Q: The target is a bacterial cupin type-2 domain-containing protein: MKTDTQFFEAFEHGTLLVEGKSVHLGKLDWWNHPKFEGVALKHLVTSAQSEGAFSFHLVRIAPHKAIQTHVHENELETHEVIGGSGYCIKEGSTFSYATGTMSIFPKKTEHSIHADEKGLYLLAKFFPALC

The starting design is a nanobody: EVQLVESGGGLVQPGGSLRLSCAASDYTIKYKRMGWYRQAPGKGREFVAAIIDDGYIDYADSVKGRFTISRDNSKNTVYLQMNSLRAEDTAVYYCAAGSIFSDRFSYWGQGTQVTVSS

Predicted complex (target, then binder):
């Protein structure tokens, strides 16, 4: 289990290089989602660093938990699965998530993300920035 | 451009009530996290209330039981019903909006003044 999440942990504790300085990502707080139990996000890159062009986030979903159906009206979203397993539901169709899976969600696309017993560990990106 | 416009502020006596409104334009509030903050003279900005939907509402301890946040998606408007007002509620109240996936708000209104005095 721990070796299956090594790349996720590398980003969790990694370095962001901006404007001639470095930011230690391990110092950034995890935020537990108030609605989706077992879901937490770490905001790695936000509007402040990207002039609103994009945002990048680590997302972890506990075993058997989900980010339930939602829509991003104004953002294209991408996922890179970097640990665990599960599936997404996109416009009523189900797609497997495993390490190495990448997905793209055009704006206004209904989707949900579901972890299995291994949990899910994602890099989520938004264009333009979510926050 | 995203705009949040607050209204409903004014002068009220202690124990009175006010209802604040925040109308959003170029920003659909359905599926968003909406909130209210306030800033009294000489103080920093203070959290008041936030809403994702009817089941996911948060209040500052100082306003619980007195203030109610609500939303009307068809009018693209969020509300703050303020009851049993006290002098310490005097502040500029700001509407805030952002993604349900962020602990921080991205858009802010201009503020509306609420004054509670005898």

How does it sit?

A: All structures and outcomes here are computed rather than measured, with each effect judged from a predicted interface. Numbering runs sequentially along each chain. In the binder's CDR1, T28 and K32 engage target E73, and Y31 rests on V71. In CDR2, I52, D53 and Y56 gather around target K35. CDR3 places F101 in a pocket lined by target H33, F36, L41, I67, H70 and H72.

Q: What does Y31L+I100Y do to the binder?

A: It ranks far lower. Y31 lay against target V71, and I100 against F36 with a backbone hydrogen bond to H33. The variant has no reliable pose, so its contacts cannot be read.

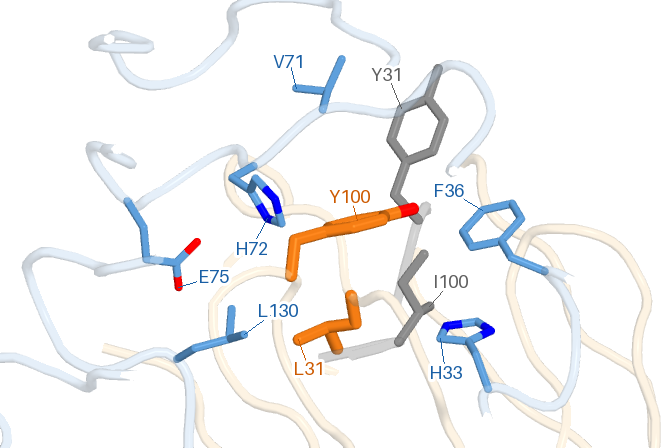
Y31L+I100Y, overlaid on the earlier pose near target H33, F36 and V71, with old side chains gray, new ones orange and target residues blue. Each close-up shows one of several predicted models, with close polar atoms joined by dashes; the text goes by what most predictions agree on, which may be fewer bonds.

Q: And T28A+D103L?

A: The modelled interface deteriorates sharply. Alanine lacks the hydroxyl of T28, which hydrogen-bonded to target E73, and leucine replaces the aspartate beside target W31. The placement becomes too uncertain to blame either substitution.

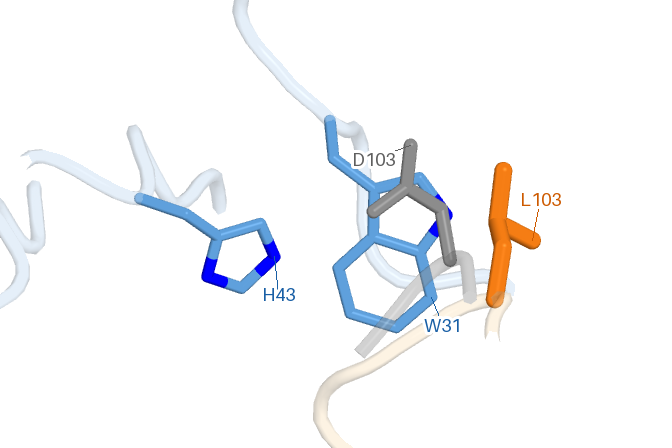
D103L beside target W31 and H43.

Q: What about S99D+D103P?

A: This is a better predicted binder and becomes the current lead. D99 keeps serine's contact with target L130 and adds a hydrogen bond to H72, despite the like charge of E75 nearby. P103 reaches H43 and C131 as well as W31, and its ring may steady the loop. Binder Y31 also gains target T69 and E110, though T28 loses a hydrogen bond to E73.

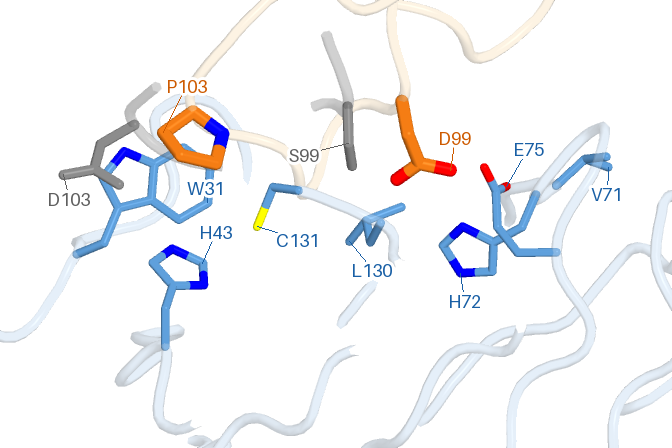
S99D+D103P among target W31, H43, H72, L130 and C131.

Q: How does Y56S+Y107W compare with that?

A: It underperforms badly in silico. Y56 covered target P34 and K35, while Y107, in CDR3, hydrogen-bonded to N74. Serine offers less surface and tryptophan lacks the hydroxyl, but without a dependable pose these are only possible causes.

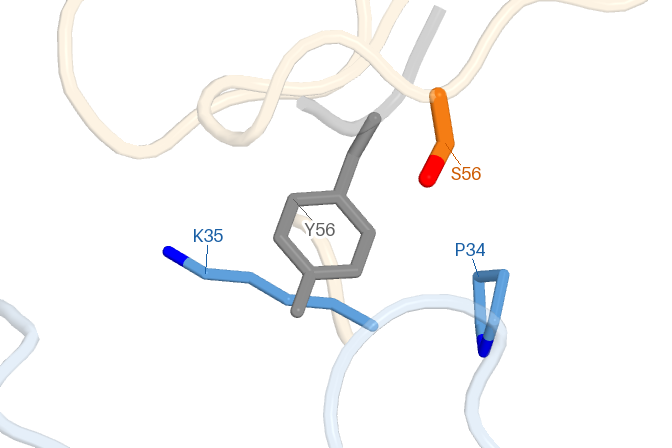
Y56S next to target P34 and K35.

Q: What happens with D53Y+P103L?

A: The design ranks lower. Y53 lies against target K35 and F36 and hydrogen-bonds to the T69 backbone, but gives up the salt bridge to K35. L103 retains only W31 of proline's three partners. The gains apparently fail to cover the losses.

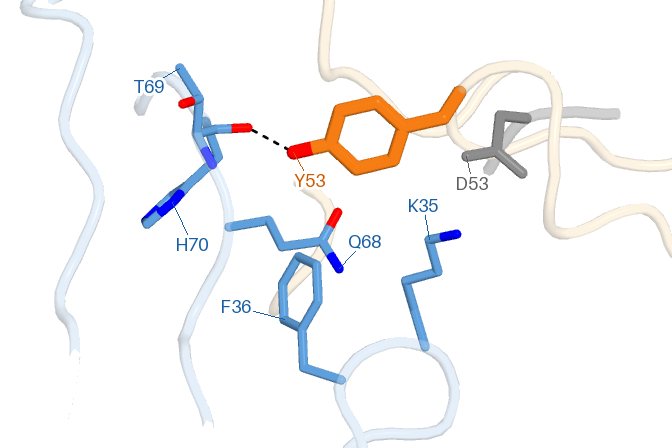
D53Y near target K35, F36 and T69.

Q: And Y31K+S102R?

A: That makes a much poorer predicted binder. K31 still meets target T69 and E110, but loses the ring's contacts with H70 and V71. R102 touches L130 and C131, which serine only grazed, and hydrogen-bonds to the L130 backbone. Losing the ring may outweigh that, though arginine could carry its own cost.

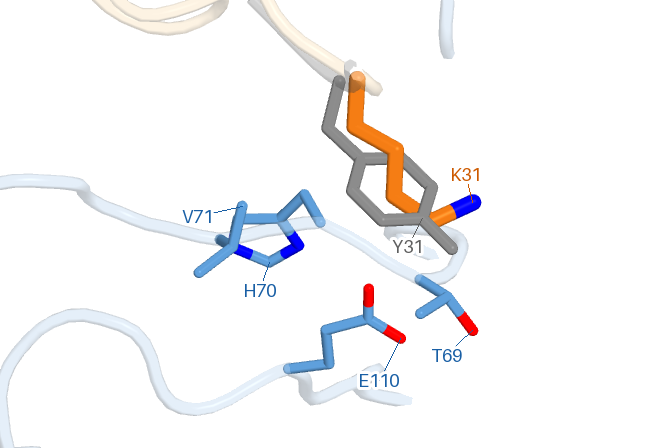
Y31K facing target T69, H70, V71 and E110.

Q: How does Y31G+K32Y fare?

A: The modelled interface deteriorates. Glycine makes no lasting contact where tyrosine spanned the target's T69 to V71 and E110. Y32 hydrogen-bonds to the backbone of target E73, but a neutral ring cannot replace lysine's salt bridge.

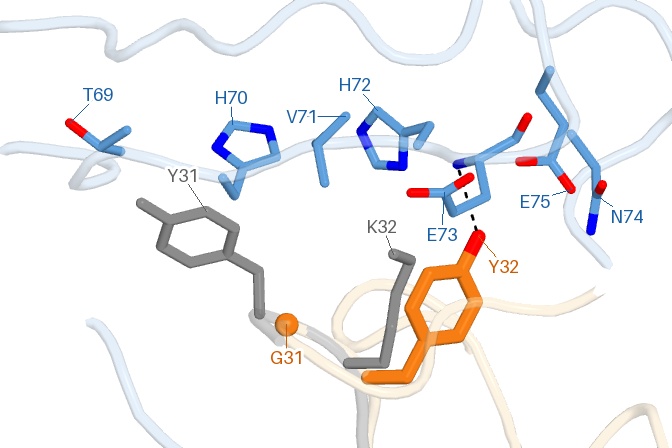
Y31G+K32Y along target residues T69 to E75.

Q: What about K32Y+S102Y?

A: It underperforms in silico. Y102 finds target H43 and C131, but Y32 lies against E73 without the charge pairing, and binder Y31 slips off T69 and E110. Both designs with K32Y rank lower, suggesting that the positive charge matters, although neither isolates it.

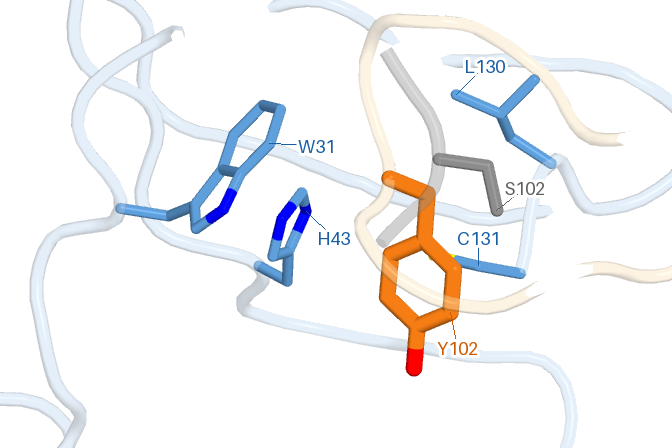
S102Y among target W31, H43, L130 and C131.

Q: And D26F+Y31A?

A: This is a poorer predicted binder. D26 only brushed target E73, and neither F26 nor A31 holds any steady contact. Binder Y27, T28 and K32 also lose interactions with E73, so CDR1 seems to loosen as a whole.

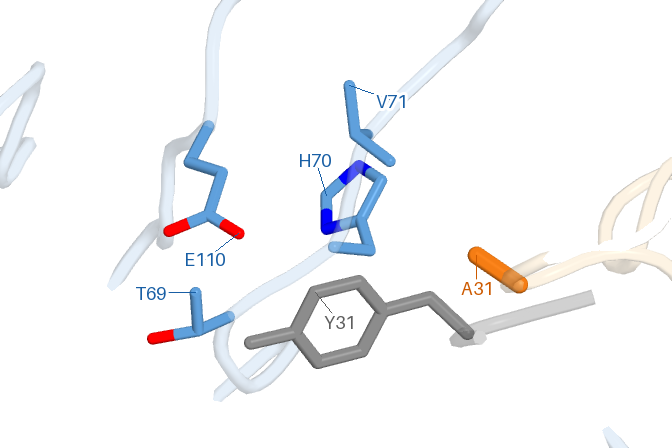
Y31A opposite target T69, H70, V71 and E110.

Q: What does D54E+Y56T do?

A: It outperforms the current lead in silico and takes its place. Position 54 makes no steady contact with either acid, and the smaller T56 meets target P34 and K35 just as tyrosine did. The contacts do not explain the gain, but a ring is evidently unnecessary at 56.

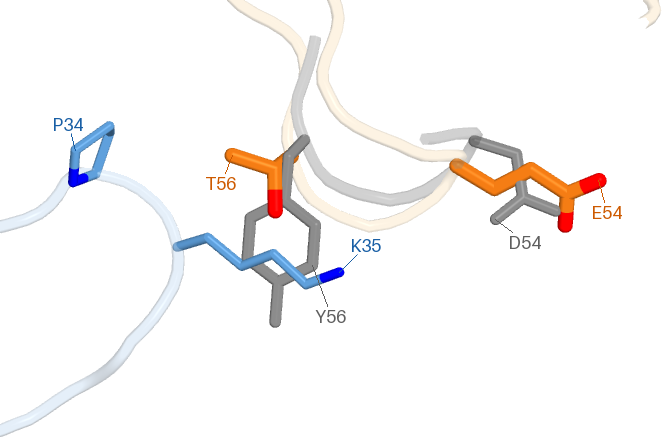
D54E+Y56T near target P34 and K35.

Q: How about Y31N+D99S?

A: The design ranks lower. N31 merely skims target V71, whereas tyrosine covered that stretch and, in the current lead, hydrogen-bonds to E110. Restoring S99 keeps L130 but forfeits the hydrogen bond to H72. Either loss could contribute.

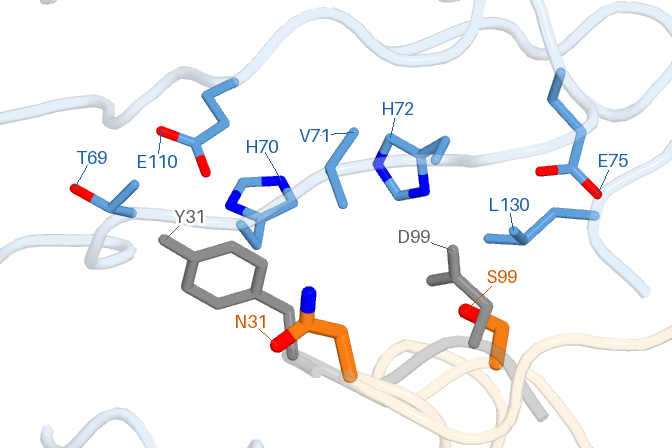
Y31N+D99S near target V71, H72, E110 and L130.

Q: And Y31I+F101N?

A: The modelled interface deteriorates severely, and no trustworthy pose emerges. Besides removing the Y31 ring, this swaps the phenylalanine filling the target pocket for a small polar amide, plausibly a poor match for F36, L41 and I67.

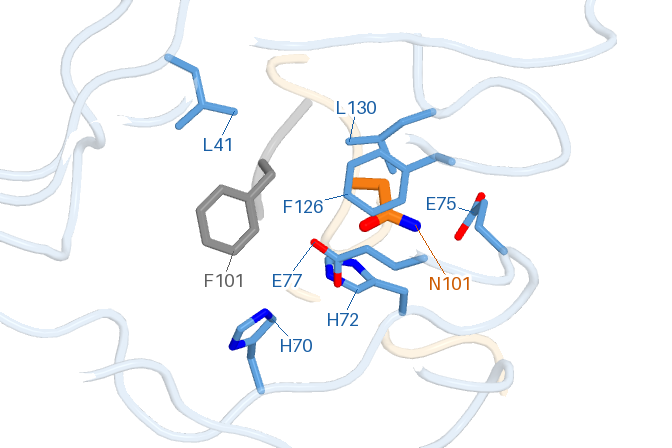
F101N, overlaid on the earlier pose near target L41, H70 and H72.

Q: What comes of I100F+S106Y?

A: It is a far poorer predicted binder. F100 keeps the backbone hydrogen bond to target H33 and the contact with F36, but loses isoleucine's fit against H33 and H70. Y106 reaches C131, where serine only grazed L130, while CDR1 sheds contacts with E73 and E110. The added bulk may shift the whole binder.

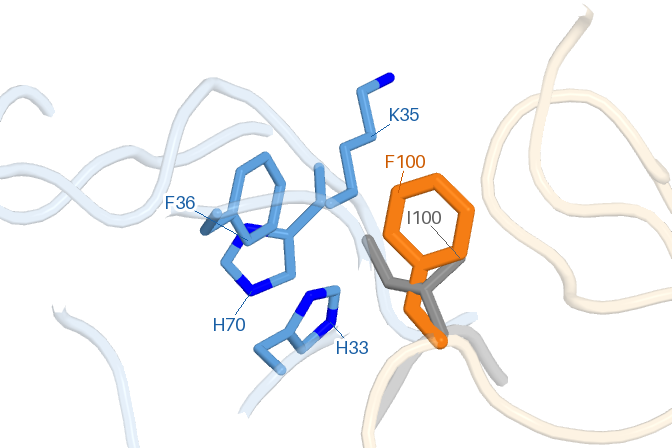
I100F beside target H33, F36 and H70.

Q: What about R33K+F101M?

A: The design ranks higher and becomes the current lead. Binder position 33 has no steady target contact before or after. M101 keeps all of phenylalanine's partners except H70, and binder S102 settles against L130, though I100 loses some contact with H33. Flexible, nonpolar methionine may suit the pocket better, but R33K could also contribute.

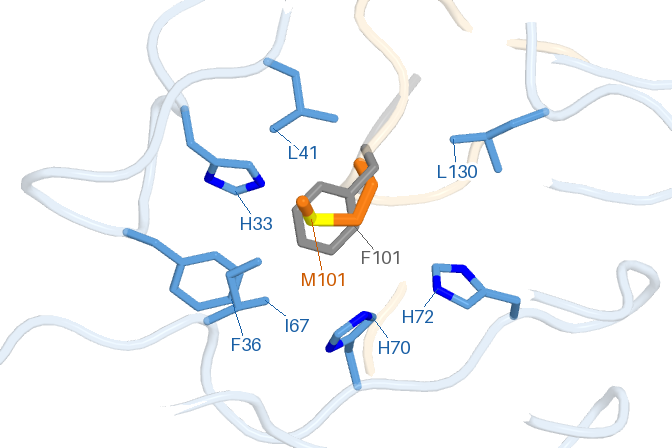
F101M among target H33, F36, L41, I67, H70 and H72.

Q: And T28H+Y107R?

A: It underperforms in silico. T28's backbone hydrogen bond to target E73 and Y107's bond to N74 both give way to glancing contact. Binder K32 loses its salt bridge too, so the hold on this target loop appears to weaken.

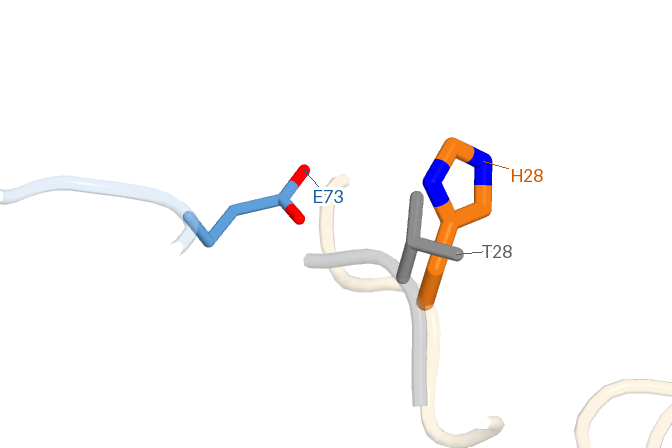
T28H next to target E73.

Q: How does Y27S+Y31P do?

A: It ranks far lower. Y27 leaned on target E73 and Y31 on the neighboring stretch, but neither replacement stays in contact. Binder I29 picks up E73, while T28 and K32 lose it. Proline may distort CDR1, on top of the loss of two rings.

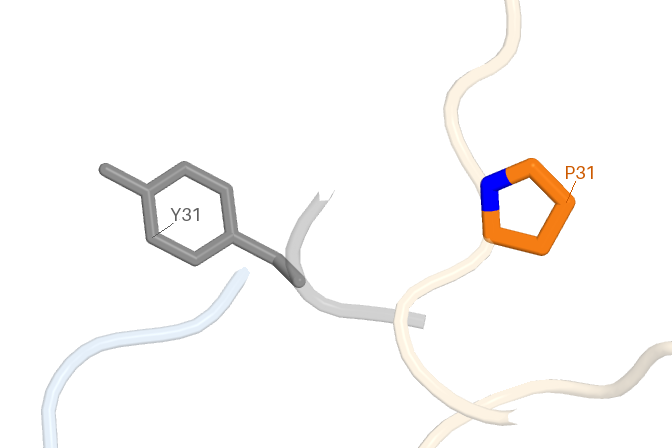
Y31P, with the old binder overlaid on the new pose and no target residue close enough to draw.

Q: Which design is best overall?

A: The one carrying S99D+D103P, D54E+Y56T and R33K+F101M, a far better predicted binder than the start: EVQLVESGGGLVQPGGSLRLSCAASDYTIKYKKMGWYRQAPGKGREFVAAIIDEGTIDYADSVKGRFTISRDNSKNTVYLQMNSLRAEDTAVYYCAAGDIMSPRFSYWGQGTQVTVSS

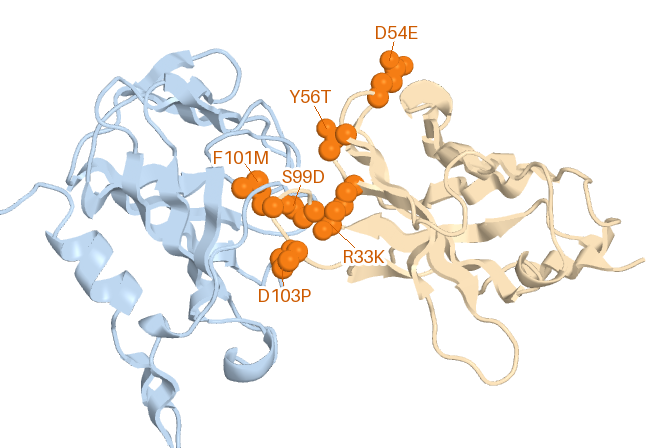
The final complex, target pale blue and binder pale orange, with side chains that differ from the start as orange spheres.

Q: What does this target want from a binder?

A: In CDR3, the predictions favor a sizeable nonpolar side chain at 101, such as methionine, for the pocket around target F36, L41 and I67. Around it they favor aspartate at 99 for H72, isoleucine at 100 for F36 and H70, and proline at 103 against W31, H43 and C131.

In CDR1, they favor tyrosine at 31 across target T69 to V71 and E110, with Y27, T28 and a positive K32 holding E73 and binder Y107 bonded to N74 next door. In CDR2, an acid at 53 pairs with target K35, and threonine suffices at 56.

Since the substitutions come in pairs, the cautions are inferences: avoid replacing Y31, breaking either salt bridge, putting a small polar residue at 101 or leucine at 103, and adding bulky side chains at 100 or 102.